The target was the outer-membrane lipoprotein carrier protein from Nevskiaceae.

Target sequence: MKLRLFAALLGLASILPAHAEDPQTTLRKFVDGVQTLTADFSQVQSDEAGKVTGTSSGKIALSRPGKFRWTYEKPYAQLMVCDGKKIYLYDPDLAQVTVRSAEQALSGTPAALLSQKALLGDAYTLQDGGSENGASIVRLLPKSQDGDFKSIELWLSNGVPQRMRFHDQLGGKTDIRFTAIKTNPKIDAAQFSFTPPKGAEVVDGGG

Starting nanobody, numbered sequentially along the chain: QVQLQESGGGLVQPGGSLRLSCAASGTNLRFNSVGWYRQAPGKERELVASIINYFGTKYAESVEGRFTISRDNVKNTLYLQMNSLKPEDTAMYYCRDRTTGSWGQGTQVTVSS

All structures and binding outcomes here were computed, and none was measured in an experiment.

## Step 1: position 54

The first swap, Y to D at position 54 in the binder's CDR2, made the modelled interaction much weaker. The tyrosine had rested against target Y72, Q78 and M80, with its backbone hydrogen-bonded to target Q43. The aspartate variant could not be placed reliably, so there were no new contacts to read. A charge beside aromatic and methionine side chains is costly to strip of water, which may explain the loss. The starting design remained the running best.

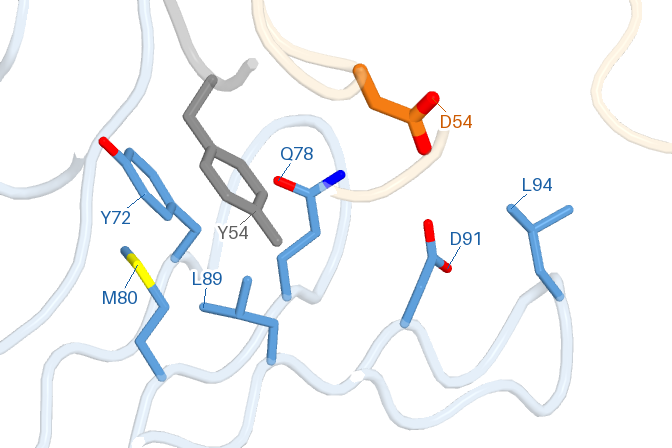
Y to D at position 54, laid onto the earlier pose, with the old side chain gray, the new one orange and target residues including Y72, Q78 and M80 blue. In every panel, a dashed line is a polar contact in that particular model; a bond that most other predictions lack is treated as absent in the text.

## Step 2: position 55

Next came F to W at position 55, and the predicted effect was strongly negative. Binder F55 had nestled among target Q43, P110, F149, F166 and T174, its backbone hydrogen-bonded to Q45. With tryptophan, no dependable binding mode emerged. This largely hydrophobic pocket probably had too little room for the bigger ring system, and the swap was dropped.

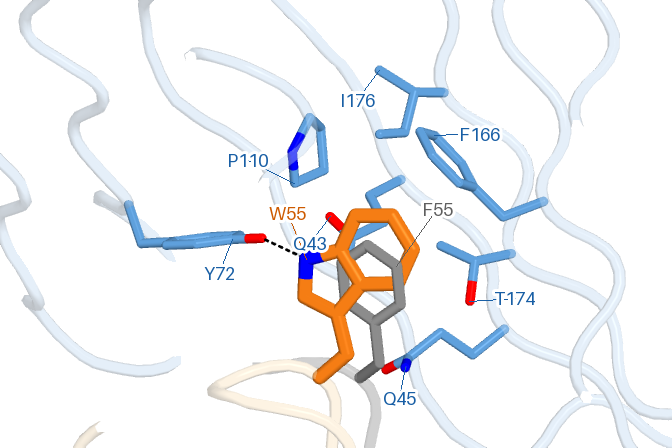
F to W at position 55, with target Q43, P110, F166 and T174 among the surrounding residues.

## Step 3: positions 30 and 54

Combining R to L at position 30 with Y to Q at position 54 greatly weakened the modelled interaction. Binder R30, in CDR1, had lain against target L94 and Q96 and hydrogen-bonded to the latter, which a leucine side chain cannot do. Glutamine meanwhile put a flexible, polar group where the tyrosine had met target Y72 and M80. The placement of this variant was too uncertain to interpret, and either swap could have been responsible. Neither was kept.

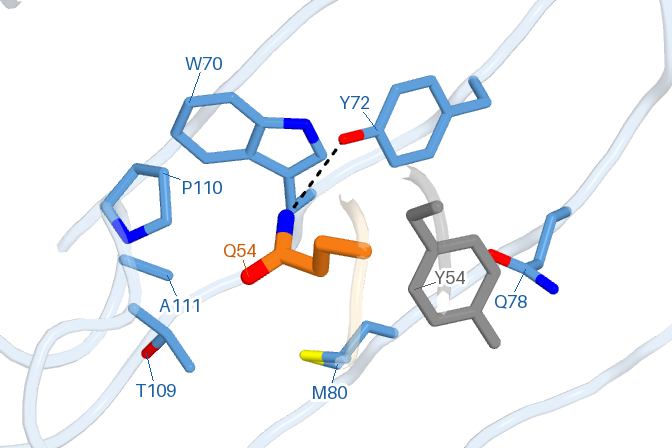
Y to Q at position 54, shown with target Y72, Q78, M80 and P110.

## Step 4: position 56

G to V at position 56 had a large negative predicted effect and was discarded. The binder's glycine had only grazed target Q45, and the valine variant found no convincing placement, so the contacts explained little. Glycine allows backbone angles that valine resists, and the loop may have needed them to present neighbouring F55.

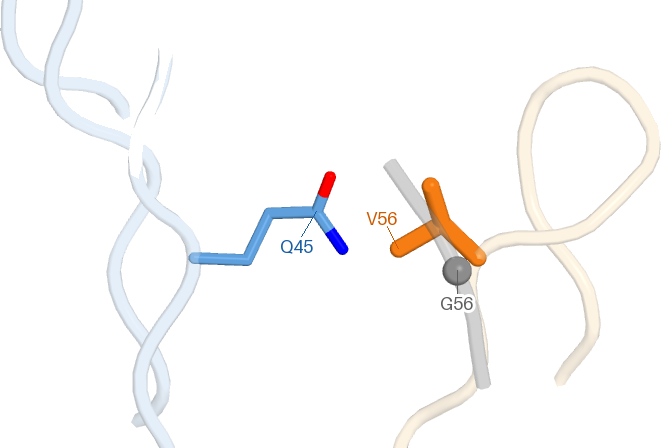
G to V at position 56, laid onto the earlier pose beside target Q45.

## Step 5: positions 30 and 98

With R to L at position 30 and R to K at position 98, the modelled interaction became far weaker. Binder R98, in CDR3, had formed a salt bridge with target D148 and a hydrogen bond to the backbone of G147, while R30 had engaged L94 and Q96. Once more the complex could not be modelled with confidence. Sharing the leucine with step 3 cast suspicion on position 30, though neither step isolated it. The running best was still the starting design.

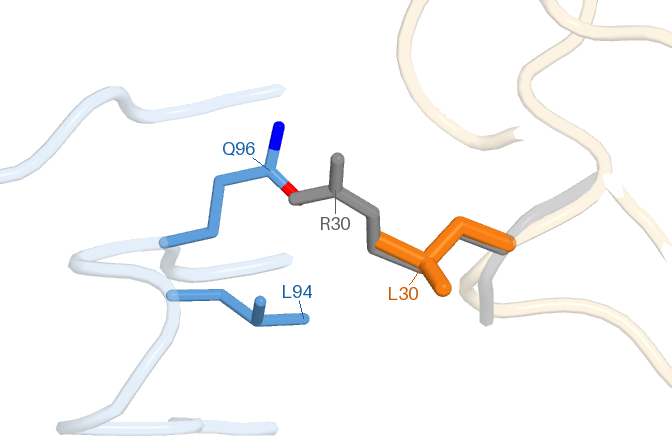
R to L at position 30, laid onto the earlier pose near target L94 and Q96.

## Step 6: positions 32, 53 and 58

This step combined N to D at position 32, N to F at position 53 and K to S at position 58, and the modelled interaction got stronger. Binder D32 turned a hydrogen bond with target R100 into a salt bridge. Position 53, previously without a lasting contact, now laid a phenyl ring against target M80 and L89. S58 gave up the lysine's salt bridge to target D168 but hydrogen-bonded to that residue and met L170, while binder I52 also reached D168.

Charge pairing and added hydrophobic burial were both plausible contributions, but no single swap could take the credit. All three went into the new running best.

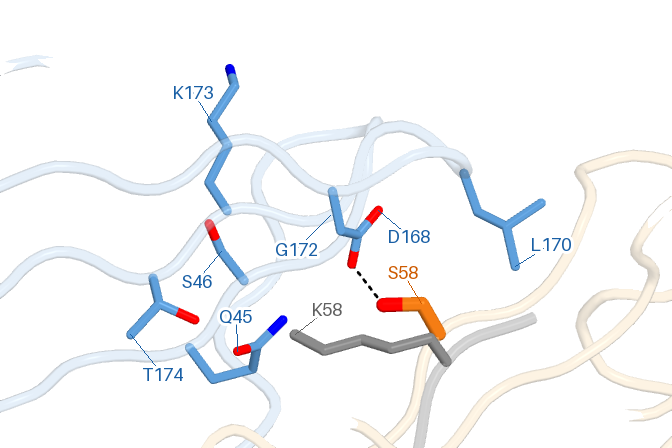
K to S at position 58, with target D168, L170 and their neighbours.

## Step 7: positions 27, 33 and 59

The predicted effect was negative for T to H at position 27, S to R at position 33 and Y to F at position 59 together. Binder R33 replaced the serine's hydrogen bond to target D148 with a salt bridge. H27 lost the threonine's glancing contact with target R100 and G205, and F59 skimmed L170 just as the tyrosine had.

Elsewhere, binder F31 lost a backbone hydrogen bond to target R100, and I52 came away from D168. The long arginine may have pushed its neighbours out of place, although the other swaps could have contributed. The set was left behind.

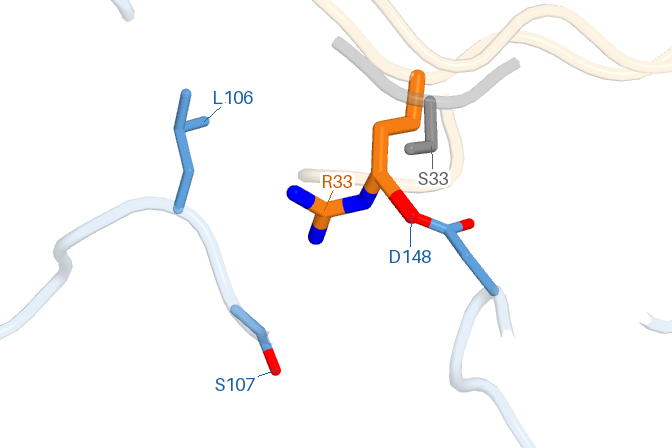
S to R at position 33, near target L106, S107 and D148.

## Step 8: positions 50 and 53

S to W at position 50, paired with F to H at position 53, left the modelled interaction much weaker. Where the binder's serine had just brushed target L170, tryptophan pressed against D148, D168 and Q169. Histidine failed to hold the phenylalanine's contacts with target M80 and L89, and binder F55 lost touch with I176.

New hydrogen bonds, from binder T27 to target R100 and binder R98 to the D146 backbone, did not compensate. Both crowding of the acidic patch and loss of hydrophobic contact were possible causes. The running best stayed as it was.

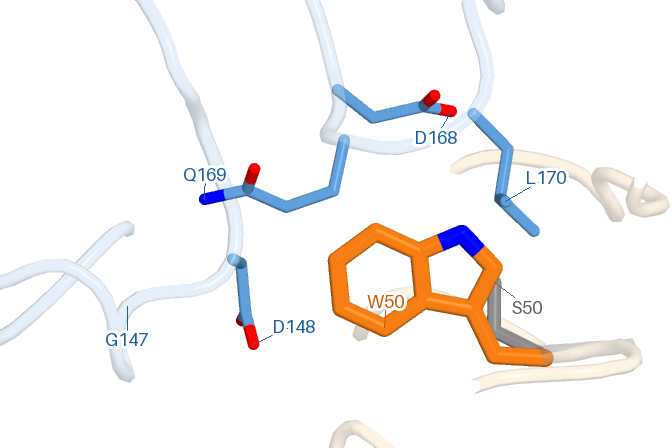
S to W at position 50, beside target D148, D168, Q169 and L170.

## Step 9: positions 32 and 33

Reverting D to N at position 32 while swapping S to K at position 33 had a strongly negative predicted effect. The salt bridge to target R100 fell back to a hydrogen bond, and binder K33 made a new one with target D148. Binder R30 gained contact with target D91, but CDR2 loosened: I52 left target D168, Y54 left M80 and F55 left Q43.

As in step 7, a long basic residue at position 33 reached its partner while contacts elsewhere slipped, suggesting that serine fitted better. The reversion at 32 confounded that reading, and neither swap was retained.

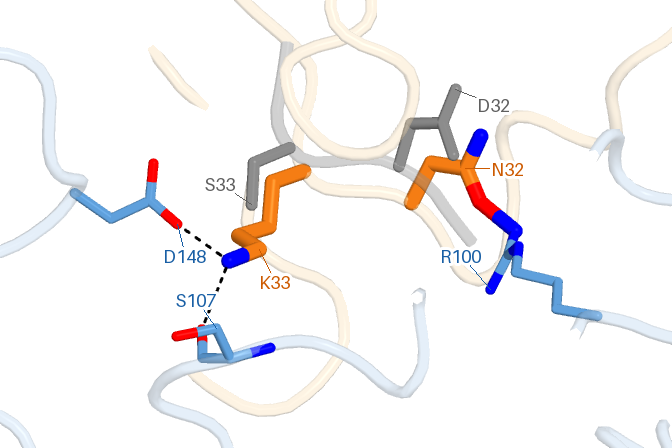
S to K at position 33 and D to N at position 32, with target R100, S107 and D148.

## Step 10: position 28

On its own, N to T at position 28 strengthened the modelled interaction. In the running best, the binder's asparagine had hydrogen-bonded to target T98 and, through its backbone, to R100. Threonine made only light contact with target Q96, T98, R100 and V203, so the contacts did not explain the gain. Perhaps the branched side chain favored a better CDR1 shape. This variant became the running best.

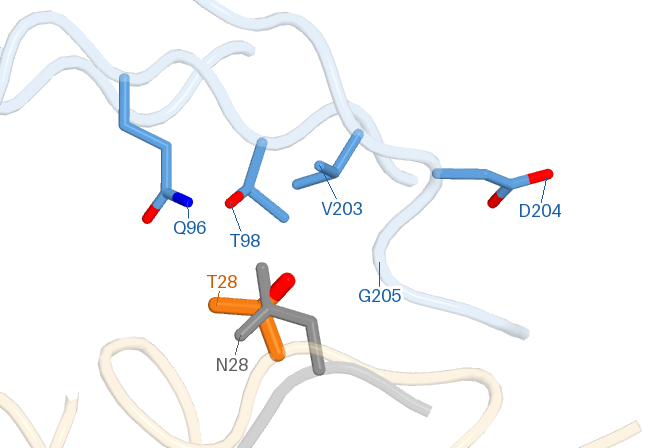
N to T at position 28, near target Q96, T98 and V203.

## Step 11: position 58

The modelled interaction weakened sharply with S to A at position 58. Alanine still touched target L170 but had no hydroxyl to offer D168. Binder F31 also lost its contact with target D91 and its backbone hydrogen bond to R100, although binder R30 and F53 picked up D91 and T109, respectively. Since only a hydroxyl had been removed, the bond to D168 probably helped set the position of the whole binder. Serine stayed.

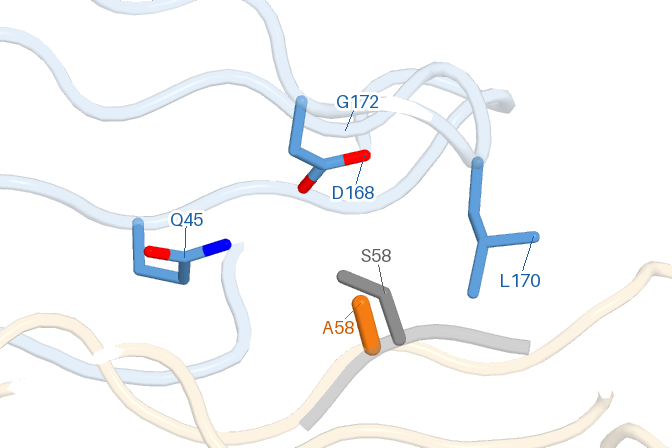
S to A at position 58, with target Q45, D168, L170 and G172.

## Step 12: positions 32, 59 and 96

For D to T at position 32, Y to S at position 59 and R to K at position 96, the predicted effect was large and negative. Binder T32 offered target R100 a hydrogen bond in place of the salt bridge. Binder K96 did not maintain the arginine's salt bridge with target D146, and position 59 remained marginal beside L170. The lost charge pairing was the likeliest cause, though its share could not be assigned to either site. None of these swaps was carried forward.

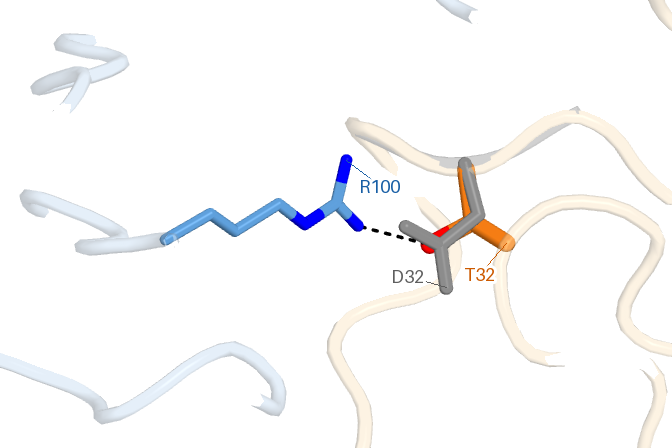
D to T at position 32, beside target R100.

## Step 13: positions 54 and 98

Y to P at position 54 came with R to K at position 98, and the modelled interaction grew stronger. Binder P54 lost the backbone hydrogen bond to target Q43 but preserved the contacts with Y72 and M80 and added P110. Binder K98 kept the salt bridge to target D148 without the bond to G147, and binder F31 gained contact with Q78.

Unlike the aspartate and glutamine tried earlier, proline offered a nonpolar ring, and it may also have stiffened the loop. The swaps could not be credited separately, but lysine's acceptance here pointed further toward L30 as the problem in step 5. Both joined the running best.

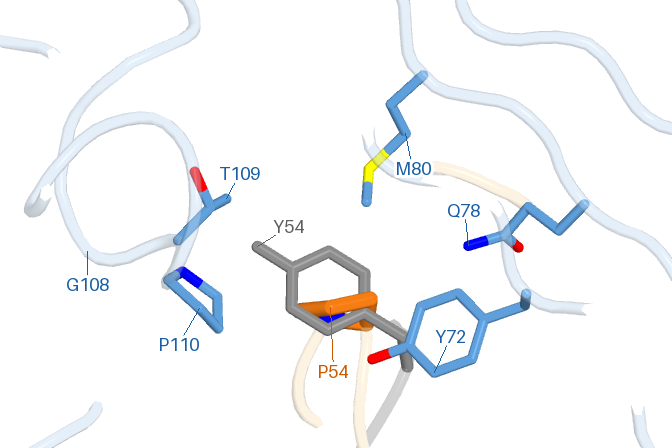
Y to P at position 54, with target Y72, M80 and P110 among the residues drawn.

## Step 14: position 55

Swapping F to G at position 55 produced a far weaker modelled interaction. The phenyl ring had filled the space among target Q43, P110, F149, F166, T174 and I176, whereas glycine merely skirted Q43 and Q45. Binder K98 drew closer to target D148, but binder R30 and F31 lost hydrogen bonds to Q78 and R100, and F53 left L89. Taken with step 2, this suggested an anchoring pocket sized for phenylalanine, which was retained.

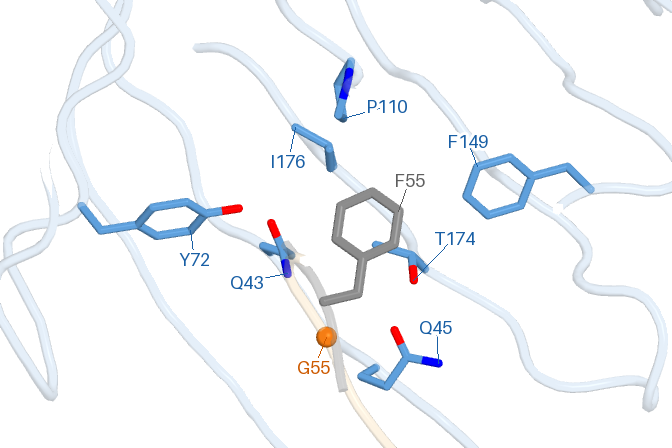
F to G at position 55, amid target Q43, P110, F149, T174 and I176.

## Step 15: position 30

R to G at position 30 had a heavily negative predicted effect. By this stage the binder's arginine had a hydrogen bond to target Q78, a salt bridge with D91 and contact with L94. Glycine only brushed target R100, and neighbouring binder F31 shifted toward R100 and away from Q78, Y90 and D91. The arginine seemed to hold CDR1 in place, consistent with both leucine variants, and the swap was not adopted.

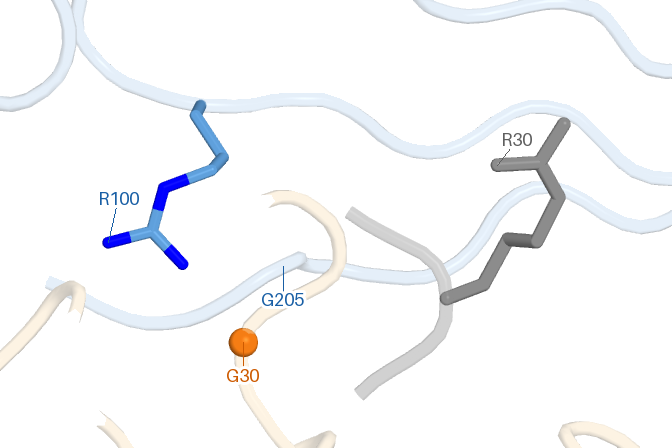
R to G at position 30, with the old binder laid onto the new pose near target R100 and G205.

## The resulting design

The best design overall came from step 13. It differed from the start by T28, D32, F53, P54, S58 and K98, and its modelled interaction was far stronger, with a confidently predicted interface.

Final sequence: QVQLQESGGGLVQPGGSLRLSCAASGTTLRFDSVGWYRQAPGKERELVASIIFPFGTSYAESVEGRFTISRDNVKNTLYLQMNSLKPEDTAMYYCRDKTTGSWGQGTQVTVSS

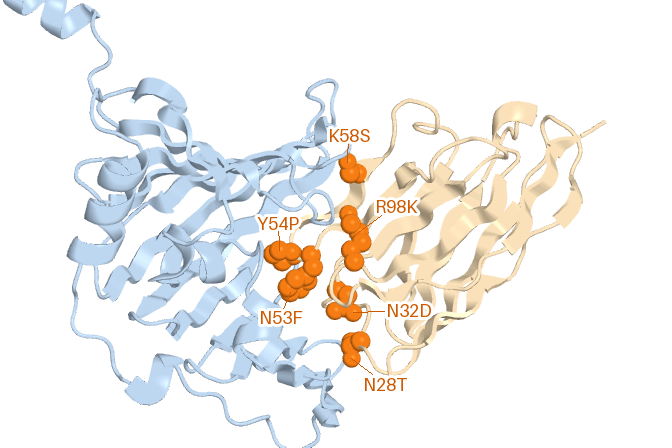
The whole final complex, with the target pale blue, the binder pale orange and the side chains that differ from the start as orange spheres.

## What the target wanted

The predictions favored a hydrophobic core on CDR2. Binder F55 filled the pocket around target P110, F149, F166 and I176, with F53 against M80 and L89 and P54 against Y72, M80 and P110. Binder I52 and F31 extended that surface, though neither was varied.

Around this core, the predictions favored well-placed polar partners: binder R30 for target D91 and Q78, D32 for R100, the S58 hydroxyl for D168, and a small S33 with a basic residue at 98 for D148. Threonine was preferred at 28 for unclear reasons, and G56 and R96 were best left alone.

The clearest things to avoid were enlarging or emptying position 55, putting an acid at 54, replacing G56 with valine, and removing the arginine at 30 or the hydroxyl at 58. On weaker evidence from combined swaps, the predictions also disfavored bulk at 50, polar replacements at 53 and 54, neutral residues at 32, and long basic side chains at 33, even when these formed a salt bridge.